# A nanobody against a response regulatory domain

The binder covers a largely helical surface, where nonpolar side chains lie beside glutamates, on a response regulatory domain-containing protein from Hyphomicrobiales.

Target sequence: MIARRVLILEDSLIIAMEAEEILHEIGVDTVEIASNLEQAIAAINADRYDFALLDVNLGEAMSFGFARLLMERGIPFGFVSGYSNTQDFPPDMQDVPLLVKPFDEMAMQHFLGKLFDDK

Starting nanobody: QVQLVETGGGLVQPGGSLRLSCTASGFTFSKKFMNWVRQAPGKGLEWLSRINVNGSSTKYADSVKGRFTISRDNAKNTLYLQMNSLQPDDTAVYFCARLELGSSSGDGGGFSWGQGTQVTVSS

This is the structural model for those sequences.
Amino acid sequence: MIARRVLILEDSLIIAMEAEEILHEIGVDTVEIASNLEQAIAAINADRYDFALLDVNLGEAMSFGFARLLMERGIPFGFVSGYSNTQDFPPDMQDVPLLVKPFDEMAMQHFLGKLFDDK
Amino acid sequence: QVQLVETGGGLVQPGGSLRLSCTASGFTFSKKFMNWVRQAPGKGLEWLSRINVNGSSTKYADSVKGRFTISRDNAKNTLYLQMNSLQPDDTAVYFCARLELGSSSGDGGGFSWGQGTQVTVSS
């Protein structure tokens, strides 16, 4: 198991819980769920994370600003979205691994393979 | 096939307690996170609580934290909800729920649940 502590930034509790349960089945020990940017910032200031899943659209905000903070801190991350189209993403984030909703364990494992291409 | 059967609902006075049970079959209960949700008349579905596979981690919605306790008995394939200090606002149909992994969308329709059990809190 490569990852022990994961942050999920997702405002839909059901989607966040599904991702958490799938990650647990894959072998992730601890999953923290942040439902907004303030909680996510507090989470990365309080603990270390091996990677993060960022829902692109958090309702009234996008997660791209938080993604930049993760880049600055060297925390691996990928995006979660209902669409596979990334043309509206910042140019330097258009190749960040994307997990398209709906997803299952196989989709998550494939996504993590892209994120941690060091196996 | 997956079956979830809720029991233990009924009529209670404000301040009362009820213990709900949910018997599961058709899947490996001990390997799945389990949830309680409710639906009050004319309202949408409200998530209440979640428990991991062995009961070492539980989570609660703020509306029930401190009053409701989720637990499970994996030997009996049974999920429980102890509800204390019940108020009229707790009147609802209560459902035992399992996430359907791989069916998530942006619309929140990822649960599989039973027929539910009615809880009515009234004087």

Numbering runs sequentially along each chain and follows no antibody scheme. All structures and effects on binding are computed rather than measured, and rankings reflect a model's assessment of the interface. Each step modifies the current lead, the best design so far, and only a variant that ranks higher replaces it.

## CDR3 and the nonpolar patch

What does F111Y, in the binder's CDR3, do to the starting design?

The variant ranks lower. F111 rests against target I14 and M17, whereas the tyrosine version cannot be placed reliably. The added hydroxyl may be costly to bury among nonpolar side chains.

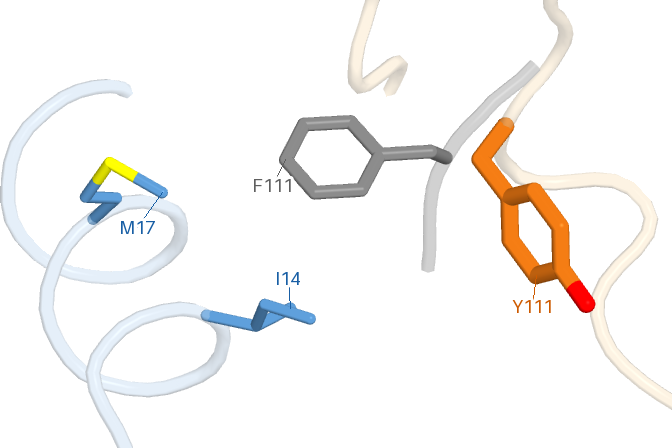
F111Y laid onto the earlier pose, with the old side chain gray, the new one orange, and target I14 and M17 blue. Only one of the repeated predictions is pictured each time, with dashes for its possible hydrogen bonds; a bond that most other predictions lack is treated as absent in the text.

How does a small side chain at that position, F111S, compare?

It also ranks worse than the start, with no dependable pose. Serine is probably too short and polar to cover target I14 and M17, so both substitutions suggest a preference for a nonpolar group.

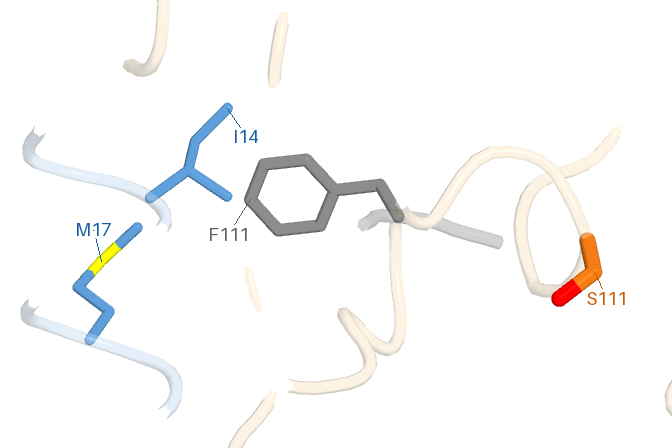
F111S laid onto the earlier pose, beside target I14 and M17.

What follows from L99R in CDR3?

The design ranks lower. Leucine lies against target M17 and E18, and with arginine the binding mode is uncertain. Although arginine can pair with glutamate, this spot seems better suited to compact, nonpolar packing.

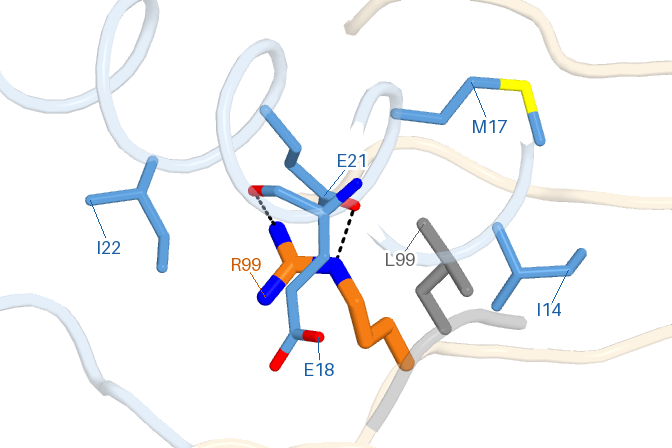
L99R with target I14, M17, E18, E21 and I22.

## The loops along the glutamates

Where does F33R, in CDR1, leave the design?

It ranks worse. F33 packs against target E20, E21 and H24 and makes a backbone hydrogen bond to E21. The variant has no convincing placement, perhaps because a flexible, charged chain cannot reproduce the ring's broad contact.

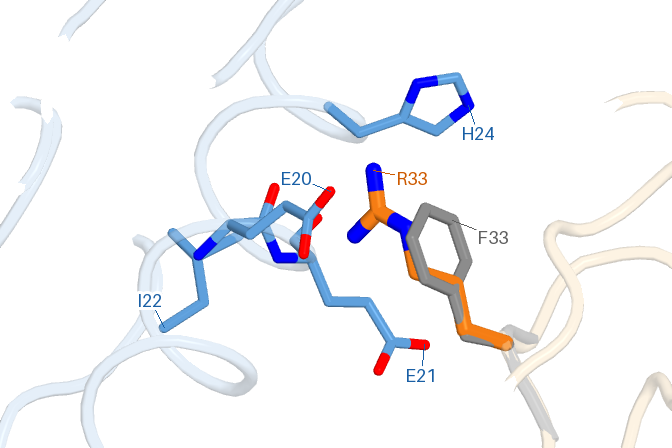
F33R laid onto the earlier pose, near target E20, E21, I22 and H24.

What happens when CDR3 takes E100D and L101D together?

The pair ranks lower, so the start remains the current lead. Binder E100 only grazes target E18, while L101 packs against E18 and E21. No reliable pose emerges for the variant. An aspartate facing those glutamates could be repelled, but the two substitutions are not separated.

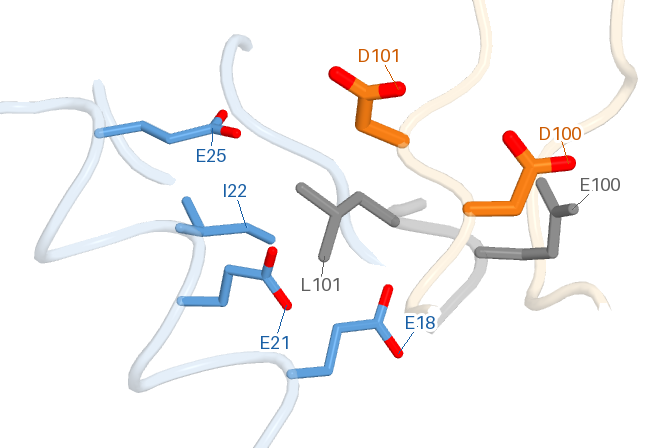
E100D and L101D laid onto the earlier pose, near target E18, E21, I22 and E25.

How do K32R and N35Y, both in CDR1, fare?

This variant ranks higher and becomes the current lead. K32 hardly reaches target E21, but R32 forms a salt bridge with it. Y35 packs against target M17, which N35 only brushes, and binder K59 gains a salt bridge to target E20. Arginine's reach or tyrosine's larger surface could be responsible, and this step cannot tell them apart.

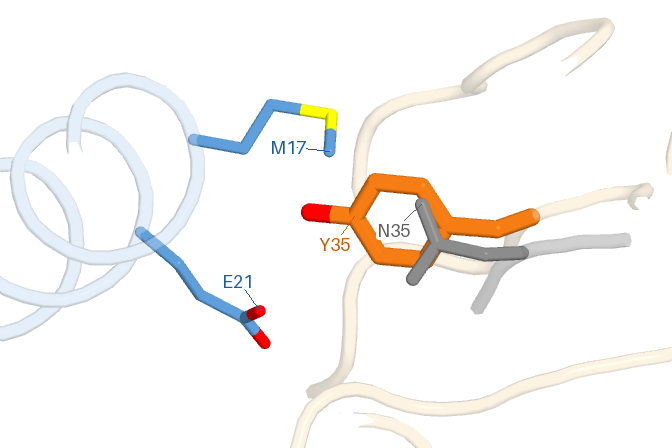
N35Y beside target M17 and E21.

What comes of combining K59E in CDR2 with L101R in CDR3?

The combination ranks worse. In the current lead, K59 pairs with target E20, and L101 lies against target E18, E21 and I22. The variant's placement is unresolved. Reversing the charge opposite E20 plausibly hurts, though losing the leucine may also matter.

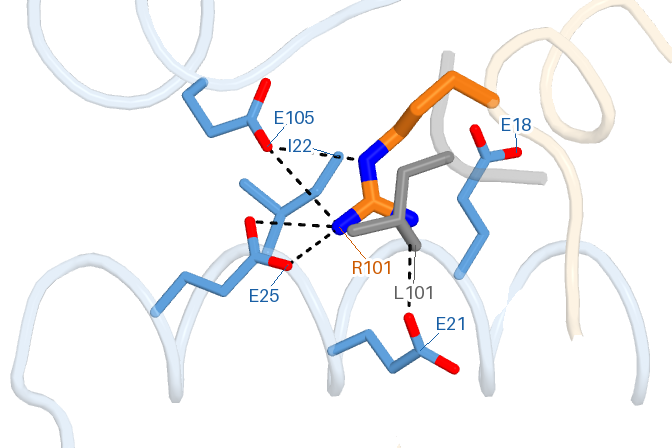
L101R with target E18, E21, I22, E25 and E105.

How does the design respond to S103D in CDR3?

It ranks far lower. S103 makes a backbone hydrogen bond to target E18, and the aspartate version yields no trustworthy pose. A backbone contact can still depend on the side chain: negative charge here may push the loop away from the glutamate.

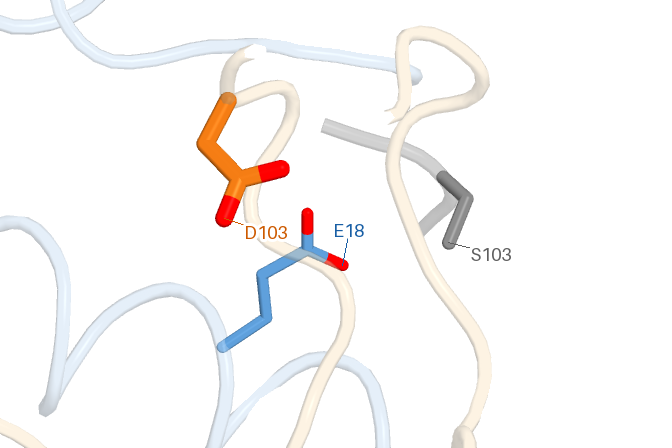
S103D laid onto the earlier pose, beside target E18.

## Around target I14 and M17

What is the effect of G108F in CDR3?

The variant ranks better and is carried forward. Glycine has no consistent target contact, whereas F108 packs against target I14. Binder S104 also gains a hydrogen bond to the backbone of target F103. The ring probably buries more nonpolar surface and may help settle the loop.

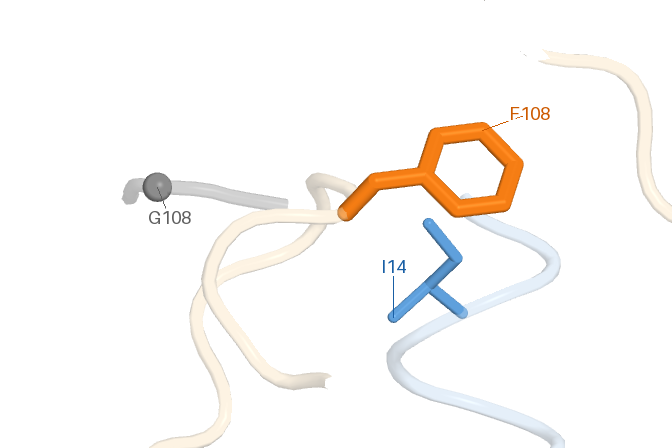
G108F beside target I14, with the old binder laid onto the new pose.

What if Y35N returns that CDR1 position to asparagine?

The result ranks higher and becomes the current lead, keeping R32 and F108. Y35 packs against target M17 and hydrogen-bonds to target E21, while N35 scarcely meets M17. In exchange, binder R50 gains packing on target M17, and binder L101 on target E18. Tyrosine may have crowded these neighbours. This also hints that K32R drove the earlier paired gain, although F108 was absent then.

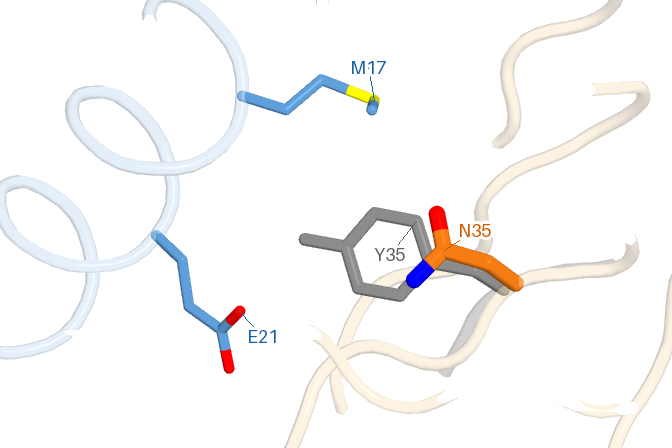
Y35N beside target M17 and E21.

## The acidic helix face and the neighbouring target loop

How does F33P in CDR1 compare with the current lead?

It ranks far worse. Proline still touches target E21 but loses phenylalanine's packing on E20 and H24, along with the backbone hydrogen bond to E21. Its small ring and lack of a backbone NH are likely causes.

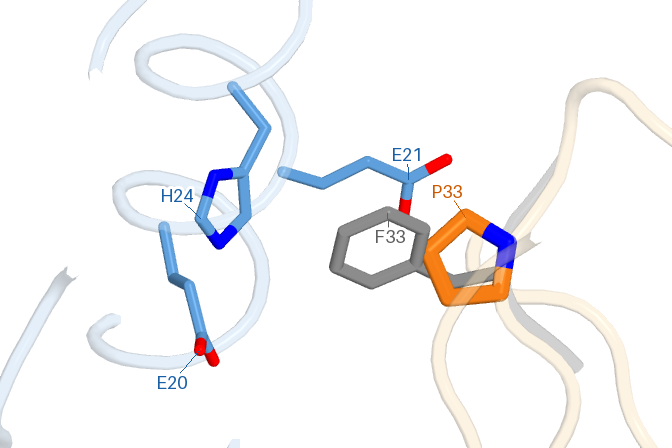
F33P with target E20, E21 and H24.

What do L101R and G106S do together in CDR3?

The design ranks far lower. L101 packs against target E18, E21 and I22, while R101 retains I22 and forms salt bridges with target E21 and E25. Binder position 106 only skims target S12, I14 and I15 either way. The new charge pairs may not repay the lost leucine packing, but removing a flexible glycine could also contribute.

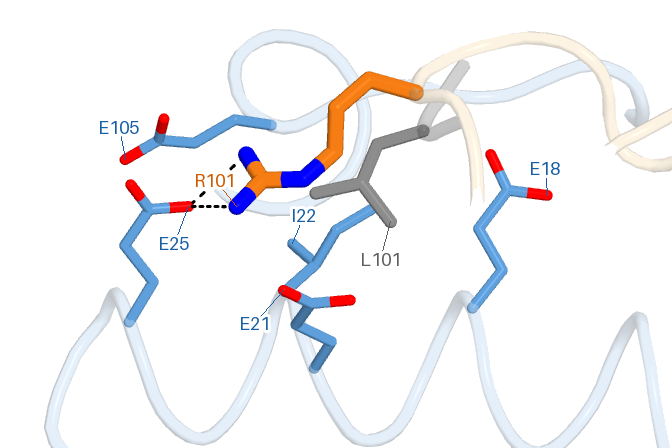
L101R among target E18, E21, I22, E25 and E105.

Where does R50H, in CDR2, place the design?

It ranks far worse. R50 both lies against target M17 and forms a salt bridge with target E20, and the histidine variant cannot be positioned with confidence. Shorter and mostly uncharged, histidine probably cannot fill both roles.

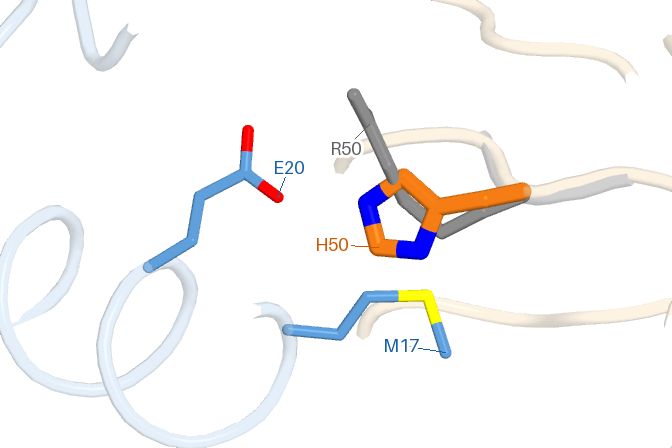
R50H laid onto the earlier pose, beside target M17 and E20.

What results from S104V with G106Q in CDR3?

The pair ranks lower. Binder S104 has a backbone hydrogen bond to target E18, packs against target K101 and P102, and hydrogen-bonds to the backbone of target F103. Valine keeps only the P102 contact. Q106 packs against target I15, which glycine hardly reaches. The lost hydrogen bonds may outweigh that gain, though neither substitution is tested alone.

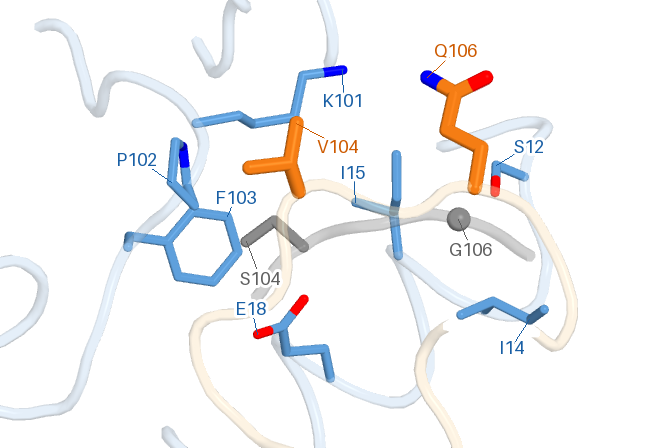
S104V and G106Q with target I15, E18, K101, P102 and F103.

How does CDR3 take E100L alongside L101R?

This variant ranks far lower. Binder position 100 stays at the fringe of target E18. R101 packs against target E21 and forms salt bridges with E21 and E25, but leucine's packing on E18 and I22 disappears. Every variant replacing L101 ranks worse, which suggests that its fit matters, although each carries a second substitution.

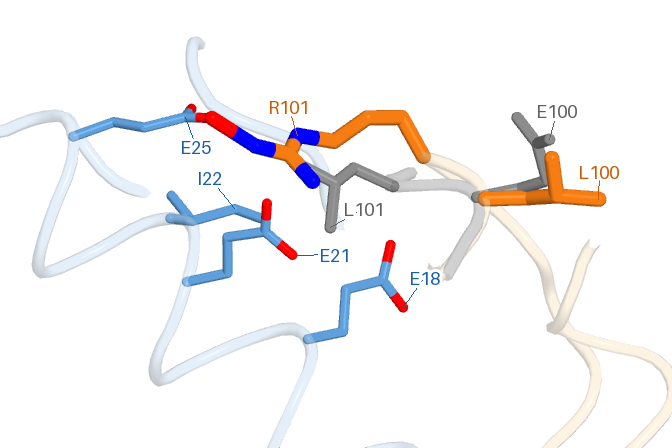
E100L and L101R with target E18, E21, I22 and E25.

What happens with R32H in CDR1 and G102Y in CDR3?

The design ranks far worse and has no credible pose. In the current lead, R32 pairs with target E21, and G102 makes a backbone hydrogen bond to target E18. Histidine may forfeit the salt bridge and tyrosine may distort the loop, but their shares are unknown.

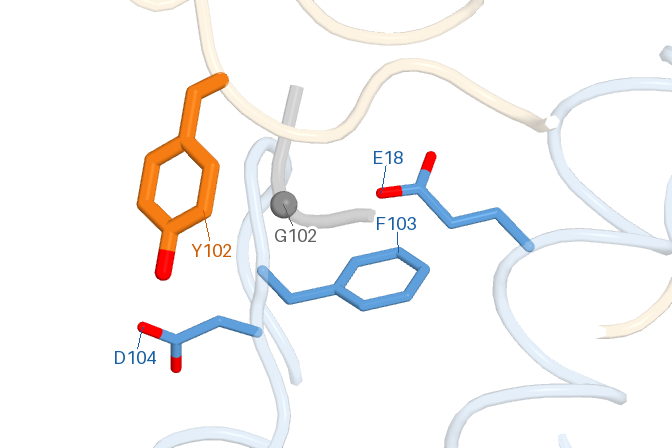
G102Y laid onto the earlier pose, near target E18, F103 and D104.

## The whole interface

The best design overall differs from the start by K32R and G108F. It ranks far higher than the start, and its interface is predicted with confidence.

Its sequence: QVQLVETGGGLVQPGGSLRLSCTASGFTFSKRFMNWVRQAPGKGLEWLSRINVNGSSTKYADSVKGRFTISRDNAKNTLYLQMNSLQPDDTAVYFCARLELGSSSGDFGGFSWGQGTQVTVSS

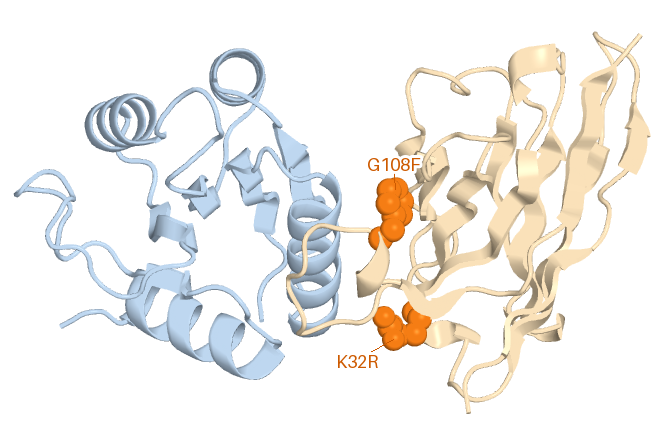
The final complex, with the target pale blue, the binder pale orange, and the side chains from K32R and G108F as orange spheres.

Over the target's nonpolar patch, the predictions favor hydrophobic binder side chains: framework W47 on L13 and M17, L99 on M17, and F108 and F111 on I14. Along the glutamates, they favor binder R32 opposite target E21, and binder R50 and K59 opposite target E20, together with packing from the binder's aromatic F33 and aliphatic L101. They also favor small residues at binder G102, S103 and S104, which make backbone hydrogen bonds to target E18, with S104 also reaching the neighbouring target loop.

In the binder, the rankings argue against polar replacements for F111, proline at 33, tyrosine at 35, histidine at 50, and acidic side chains facing the target's glutamates. They also discourage trading a packing residue for arginine merely because the surface is acidic: positive charge is favored where it adds a salt bridge and leaves the packing intact.